# Reading a nanobody interface with SRP72

The target is the putative tetratricopeptide-like helical domain of the signal recognition particle subunit SRP72, from Mesangiospermae.

Target sequence: MAPKPKPASSQPTPPPSVEDLFTTLNKHINASAFQNAVKLSDQILAISSSDEDAIRCKIVALIKDDRIDEALSAIRSSPKSLDDFGFLKAYCLYRQNKLDEALDALKG

Starting nanobody, numbered sequentially along the chain: EVQLVESGGGLVQPGRSLTLSCAASGFIISLYVMGWYRQAPGKQRELVAAIQIPATNYADSVKGRFTISRDNAKNSIYLQMNSLRPEDTALYYCAAQEYGEDEEYWGQGTQVTVSS

Structure prediction before any mutation:
Amino acid sequence: MAPKPKPASSQPTPPPSVEDLFTTLNKHINASAFQNAVKLSDQILAISSSDEDAIRCKIVALIKDDRIDEALSAIRSSPKSLDDFGFLKAYCLYRQNKLDEALDALKG
Amino acid sequence: EVQLVESGGGLVQPGRSLTLSCAASGFIISLYVMGWYRQAPGKQRELVAAIQIPATNYADSVKGRFTISRDNAKNSIYLQMNSLRPEDTALYYCAAQEYGEDEEYWGQGTQVTVSS
């Protein structure tokens, strides 16, 4: 009895879905691999530029990777204003020793 | 000073609903893994639900009945508990762990009692 052929026409390995990318992103965050988490967040944002979870993950990962200037730039250039941007911006400014500006960010 | 203050516990009948709240101060919850744990008398503390960017996680015993959520503007998390059962009776704790750090912070707990 001949073995049943596998579906040889099975499609090429599909490109990672947004769900697959988020699964990988979560693994990097759990492993404190924040540089990789930034890269994964950017991959998701290239597919879906306004994904709120990816925007927040990128900003948080940049903060944890001690890339405060880049985190501020990501907040300022974000296509959406998220509900914690005031707090995140203030935290970044505080990390830069810019207390007056940090307080102003909380007034928004 | 890091503080976590739980509220919303109480005595409820089986099948009813309850919402727990946890207000955080001294840190921004967006930078933390936040969660709810519970400890019933004579049992070990167990994870009920956790929320981290981008995922949520639930204990199997509460899936479909409990929902964790956060309100970043109020720096708070919540646990919506539906279809409560007597085995949900426990002291419920709010917990926080900063991403990339080992230290965990805990609230004092709020009692939930499900009884006829």

Every structure and binding outcome described here comes from computation, and none has been measured.

## Y99D

Can aspartate stand in for Tyr99 in the binder's CDR3? Y99D is predicted to weaken binding greatly and is dropped. The tyrosine rests against target Ile29, Phe34, Val60 and Lys64, with a backbone hydrogen bond to that lysine. The variant cannot be placed reliably, probably because a small, charged side chain suits this largely nonpolar patch poorly.

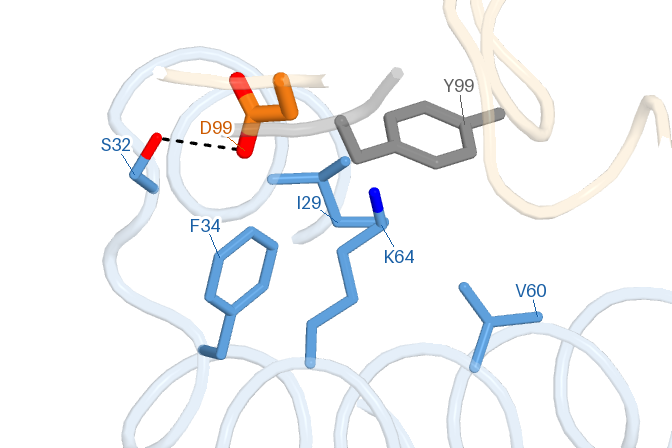
Y99D, old side chain gray and new orange, with target Ile29, Phe34, Val60 and Lys64 in blue. In every panel, a dashed line is a polar contact in that particular model; the description keeps to bonds found in a majority of the models.

## E98T

What happens if the neighboring Glu98 becomes threonine? E98T is computed to be strongly unfavorable, so the parent sequence stands. Glutamate forms a salt bridge with target Lys64, which neutral threonine cannot do. That loss may be why no convincing complex emerges.

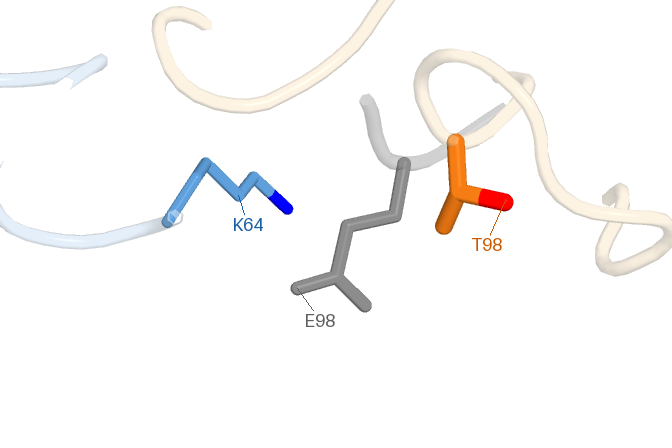
E98T beside target Lys64.

## P54V+A55G+Y99F

How do two CDR2 replacements fare alongside phenylalanine at 99? P54V+A55G+Y99F leaves predicted binding about the same and is not adopted. Binder Pro54 lies against target Phe22, Asn26, Asp53 and Cys57; valine retains Phe22 and Asp53 and makes a backbone hydrogen bond to Asn26. Position 55 only grazes Asn26 either way, and binder Phe99 keeps tyrosine's contacts except the packing against target Lys64.

Elsewhere, binder Ile53 gains target Val60, while binder Gln52 loses its hydrogen bond to target Asn30. This round alone cannot separate neutral replacements from effects that cancel.

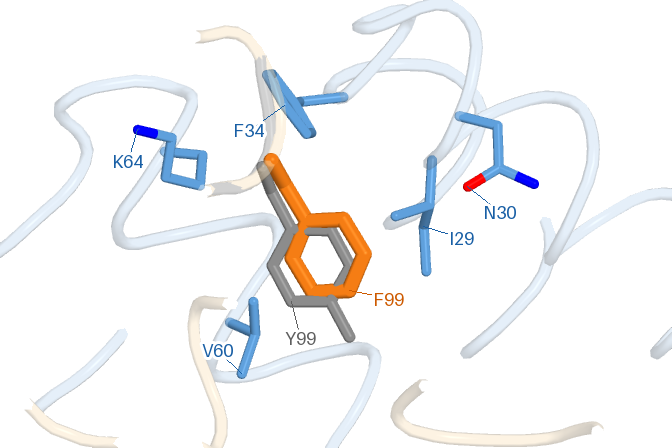
Y99F with target Ile29, Asn30, Phe34, Val60 and Lys64.

## I53R

Will CDR2 accept arginine at 53? I53R is predicted to weaken binding sharply and is discarded. Isoleucine sits against target Arg56 and Cys57, whereas the variant has no dependable placement. Arginine plausibly crowds the site and brings a second positive charge next to Arg56.

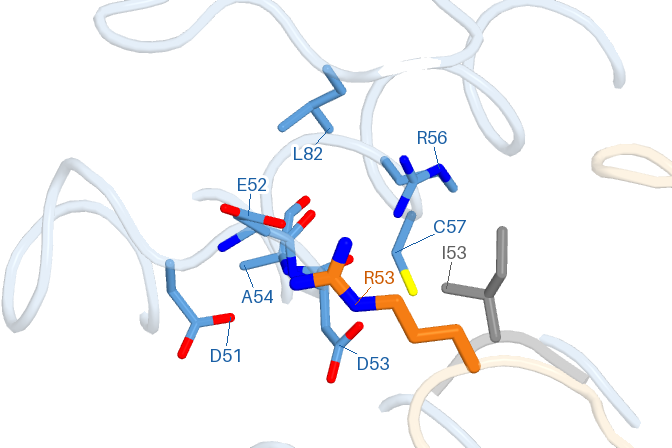
I53R overlaid on the parent's pose, near target Asp53, Arg56 and Cys57.

## L31N

Can asparagine do the job of Leu31 in CDR1? L31N is computed to be highly unfavorable, and leucine stays. It nestles among target Val60, Ile63 and Tyr91. The variant yields no trustworthy complex, and a likely reason is that its amide would give up water for a surface offering few hydrogen bonds.

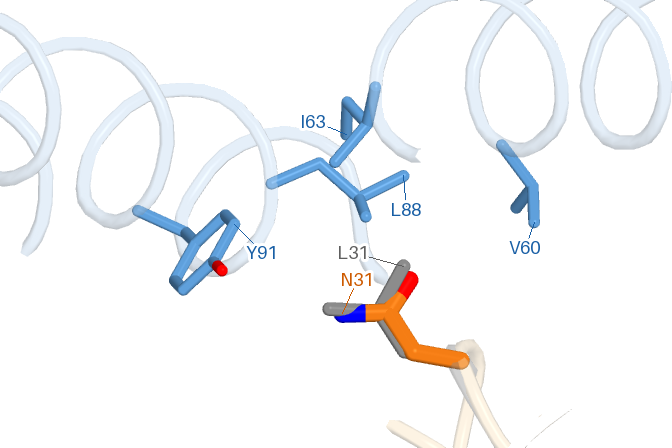
L31N overlaid on the parent's pose, with target Val60, Ile63, Leu88 and Tyr91.

## E98D

What if binder position 98 keeps its charge on a shorter side chain? E98D is predicted to weaken binding and is not kept. The salt bridge to target Lys64 survives, and binder Leu31 gains a backbone hydrogen bond to that lysine. However, binder Tyr99 loses its own bond there and its contact with target Val60, while binder Pro54 loses target Asp53. The shorter reach may shift the surrounding interface.

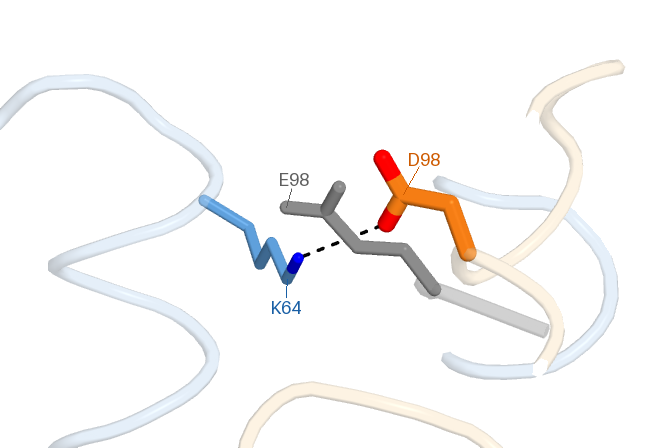
E98D next to target Lys64.

## I53P+P54V+A55G

How does CDR2 respond to three consecutive replacements? I53P+P54V+A55G is computed to be unfavorable, leaving the parent sequence unchanged. Binder Pro53 keeps target Cys57 but loses Arg56. Binder Val54 meets target Phe22, Leu25 and Cys57, without the former contacts to Asn26 and Asp53. Binder Gly55 has no lasting contact, and binder Leu31 loses target Ile63. The loop may be reshaped, though this round alone cannot assign the blame.

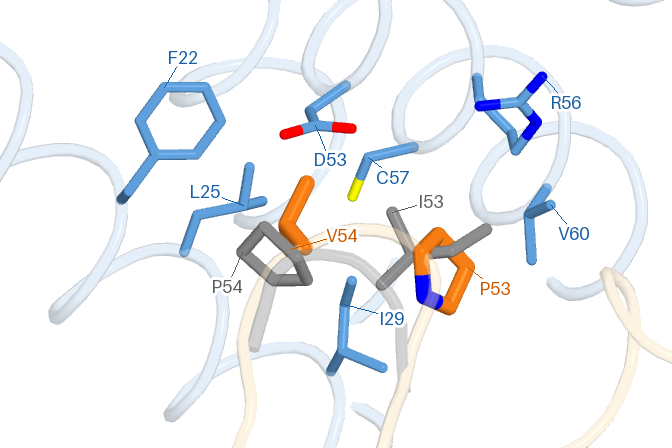
I53P and P54V with target Phe22, Leu25, Asp53, Arg56 and Cys57.

## Y99F

Does the hydroxyl of binder Tyr99 matter? Alone, Y99F is predicted to weaken binding, so tyrosine remains. Phenylalanine preserves the packing against target Ile29, Phe34, Val60 and Lys64, along with the backbone hydrogen bond, and binder Ile53 adds target Asp53. These contacts do not explain the decline.

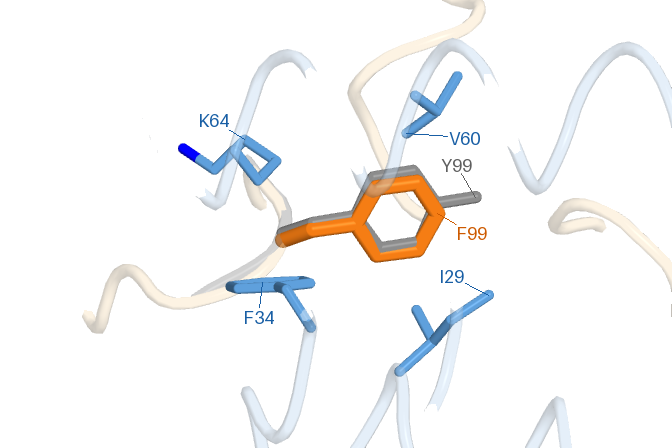
Y99F among target Ile29, Phe34, Val60 and Lys64.

## P54V

What does valine at CDR2 position 54 do by itself? P54V is predicted to strengthen binding and enters the parent sequence. Valine keeps proline's contacts with target Phe22, Asn26 and Asp53, but not Cys57. Binder Ile53 now reaches target Val60, while binder Tyr99 stops packing against target Lys64.

Releasing proline's backbone constraint may let the loop settle better. Y99F may have offset this benefit in the earlier combination.

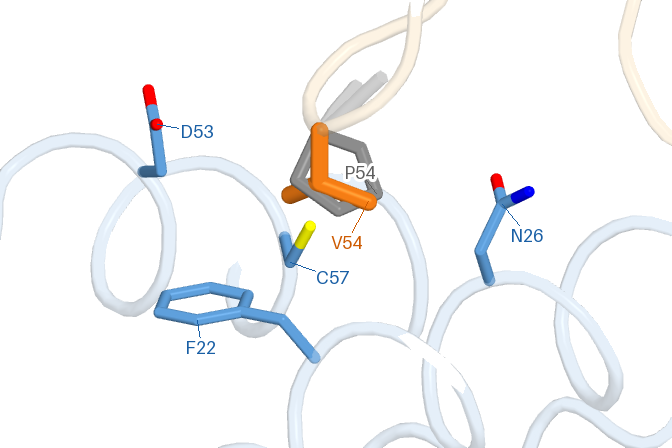
P54V with target Phe22, Asn26, Asp53 and Cys57.

## A55G

With valine in place, what does removing the methyl group of binder Ala55 do? A55G is computed to be roughly neutral and is not carried forward. Alanine's faint touch on target Asn26 disappears, and binder Val54 trades packing against Asn26 for a backbone hydrogen bond.

This variant differs from the unfavorable I53P+P54V+A55G only at 53, which points to proline as the liability in that round.

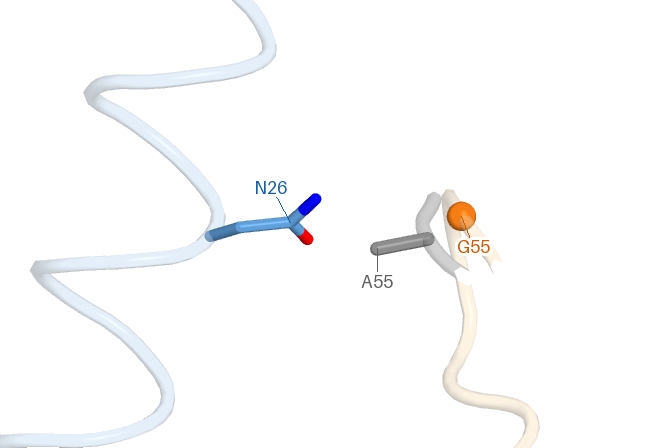
A55G near target Asn26.

## Q52S+I53A+A55L

Suppose CDR2 shrinks at 52 and 53 and grows at 55: what follows? Q52S+I53A+A55L is predicted to weaken binding severely and is set aside. In the parent sequence, Gln52 hydrogen-bonds to target Asn30, Ile53 contacts target Arg56, Cys57 and Val60, and Ala55 skims target Asn26. No reliable arrangement appears for the variant. Trimming two contacting side chains is a plausible cause, but none of these replacements is tested alone.

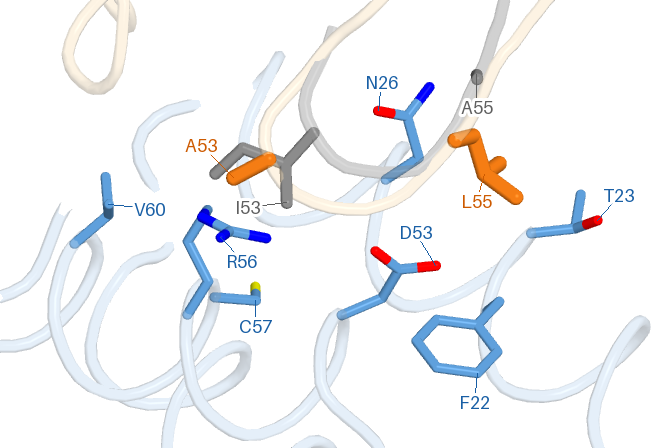
I53A and A55L with target Phe22, Asn26, Arg56, Cys57 and Val60.

## A55Y

How about an aromatic ring at binder position 55? A55Y is computed to be favorable and joins the parent sequence. Where alanine hardly reaches the target, tyrosine lies against target Phe22 and Asn26 and hydrogen-bonds to Thr23, including its backbone. These additions seem to outweigh binder Val54's lost contact with target Asn26.

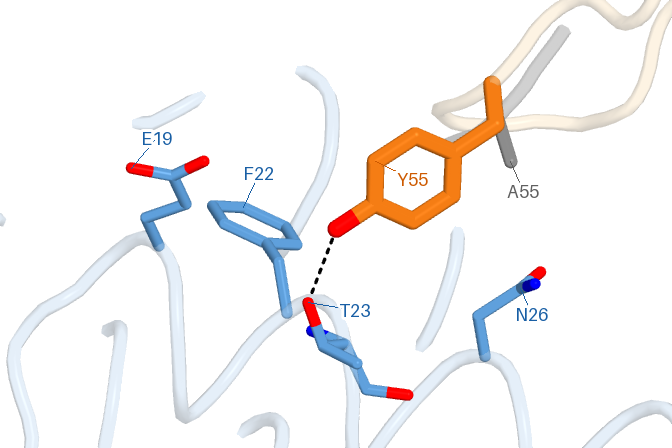
A55Y with target Glu19, Phe22, Thr23 and Asn26.

## L31Y+Q52H+E98Q

What comes of one replacement in each CDR? A large loss of binding is predicted for L31Y+Q52H+E98Q, which is rejected. In the parent sequence, Leu31 fits among target Val60, Ile63, Leu88 and Tyr91, Gln52 bonds to target Asn30, and Glu98 packs and pairs its charge with target Lys64. The variant's position is uncertain. Tyrosine's bulk, histidine's different geometry and glutamine's lack of charge could each contribute.

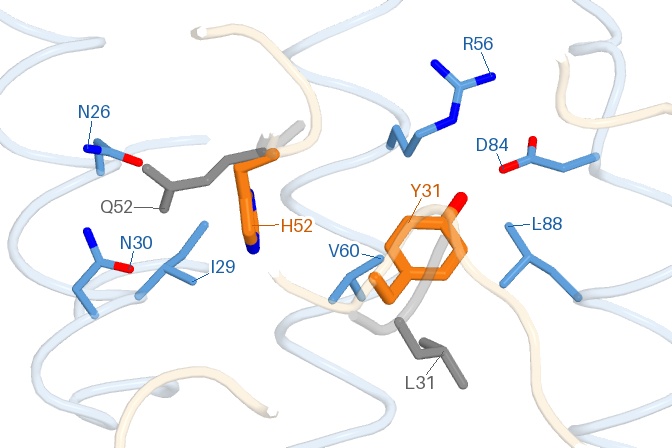
L31Y and Q52H overlaid on the parent's pose, near target Asn26, Asn30, Val60 and Leu88.

## S30E+V33T+Y55A

What if two CDR1 replacements accompany a return to alanine at 55? S30E+V33T+Y55A is predicted to strengthen binding, and the variant becomes the parent sequence. Binder Ser30 hydrogen-bonds to target Asp84; glutamate instead forms a salt bridge with target Arg56 and touches Leu88, although it approaches the like-charged Asp83. Binder position 33 makes no consistent contact before or after.

Tyrosine's contacts at 55 are lost, but binder Gln52 regains a hydrogen bond to target Asn26, and binder Val54 packs against target Asn26 and Cys57. Framework Asn72 loses its bond to target Asp83 and its contact with Asp84. The new salt bridge is an appealing explanation, but the credit belongs to the three replacements together.

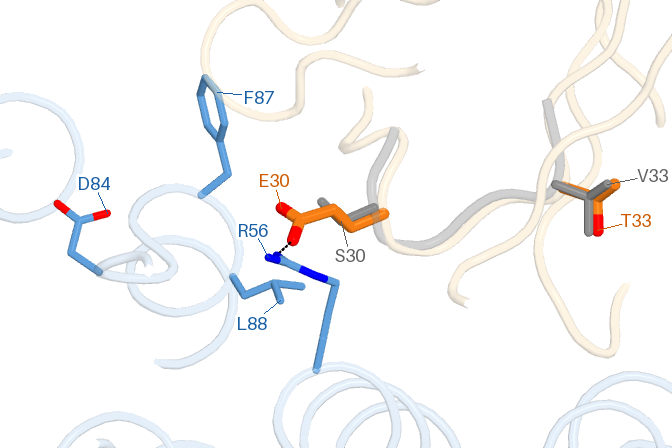
S30E and V33T with target Arg56, Asp84, Phe87 and Leu88.

## E98L

Could a nonpolar side chain serve at binder position 98? E98L is computed to be very unfavorable, and glutamate is retained. Glutamate both leans on target Lys64 and forms a salt bridge with it, whereas leucine scarcely reaches it. Binder Tyr99 also loses target Phe34. Taken with threonine and aspartate, this suggests that both charge and length matter here.

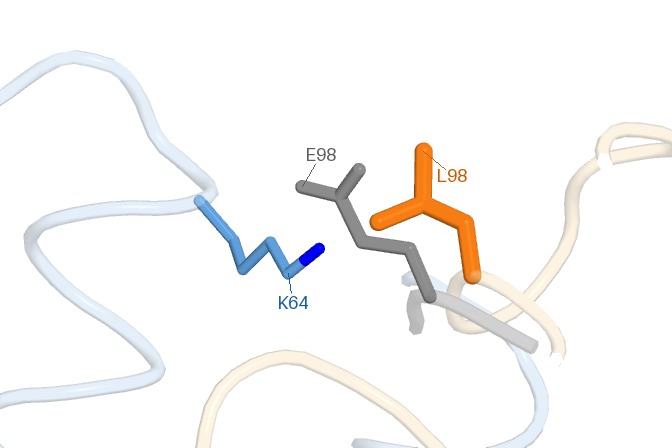
E98L beside target Lys64.

## E101W

Can Glu101, also in CDR3, give way to tryptophan? E101W is predicted to weaken binding greatly, so the parent sequence holds. Its salt bridge to target Lys64 becomes a glancing contact, and the large ring apparently offers little in exchange.

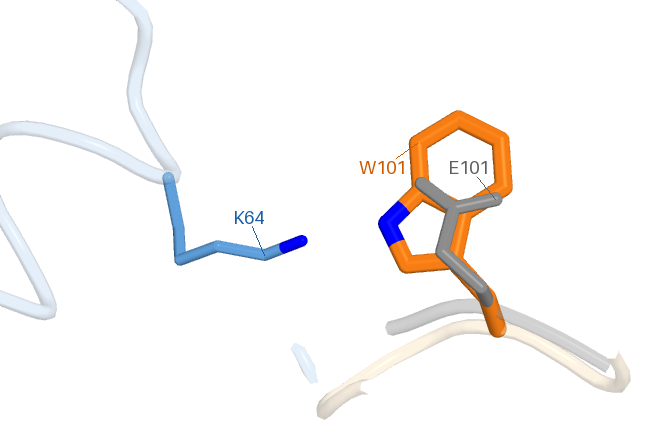
E101W beside target Lys64.

## What this target wants from a binder

The best design carries S30E+V33T+P54V and is predicted to bind far better than the start, with a confidently modelled interface.

Its sequence: EVQLVESGGGLVQPGRSLTLSCAASGFIIELYTMGWYRQAPGKQRELVAAIQIVATNYADSVKGRFTISRDNAKNSIYLQMNSLRPEDTALYYCAAQEYGEDEEYWGQGTQVTVSS

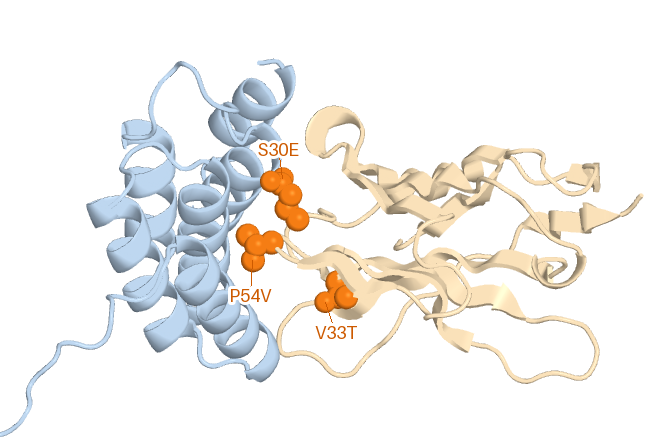
The whole final complex, target pale blue and binder pale orange, with side chains that differ from the start as orange spheres.

In CDR3, the predictions favor glutamates at 98 and 101, both paired with target Lys64, and tyrosine at 99 against target Ile29, Phe34 and Val60. In CDR1, they favor nonpolar Leu31 against target Val60, Ile63, Leu88 and Tyr91. Binder Ile28, never varied, covers target Phe87 and Tyr91, while binder Glu30 pairs with target Arg56 but is supported only as part of a combination.

In CDR2, they favor Ile53 and Val54, spanning target Phe22, Asp53, Arg56, Cys57 and Val60, with binder Gln52 hydrogen-bonding to target Asn26 and Asn30. Binder position 55 is more permissive: glycine is about neutral, tyrosine helps as a single replacement, and the best design has alanine.

The predictions argue against removing either of those CDR3 charges, shortening 98, putting aspartate or even phenylalanine at 99, placing asparagine at 31, or introducing arginine or proline at 53.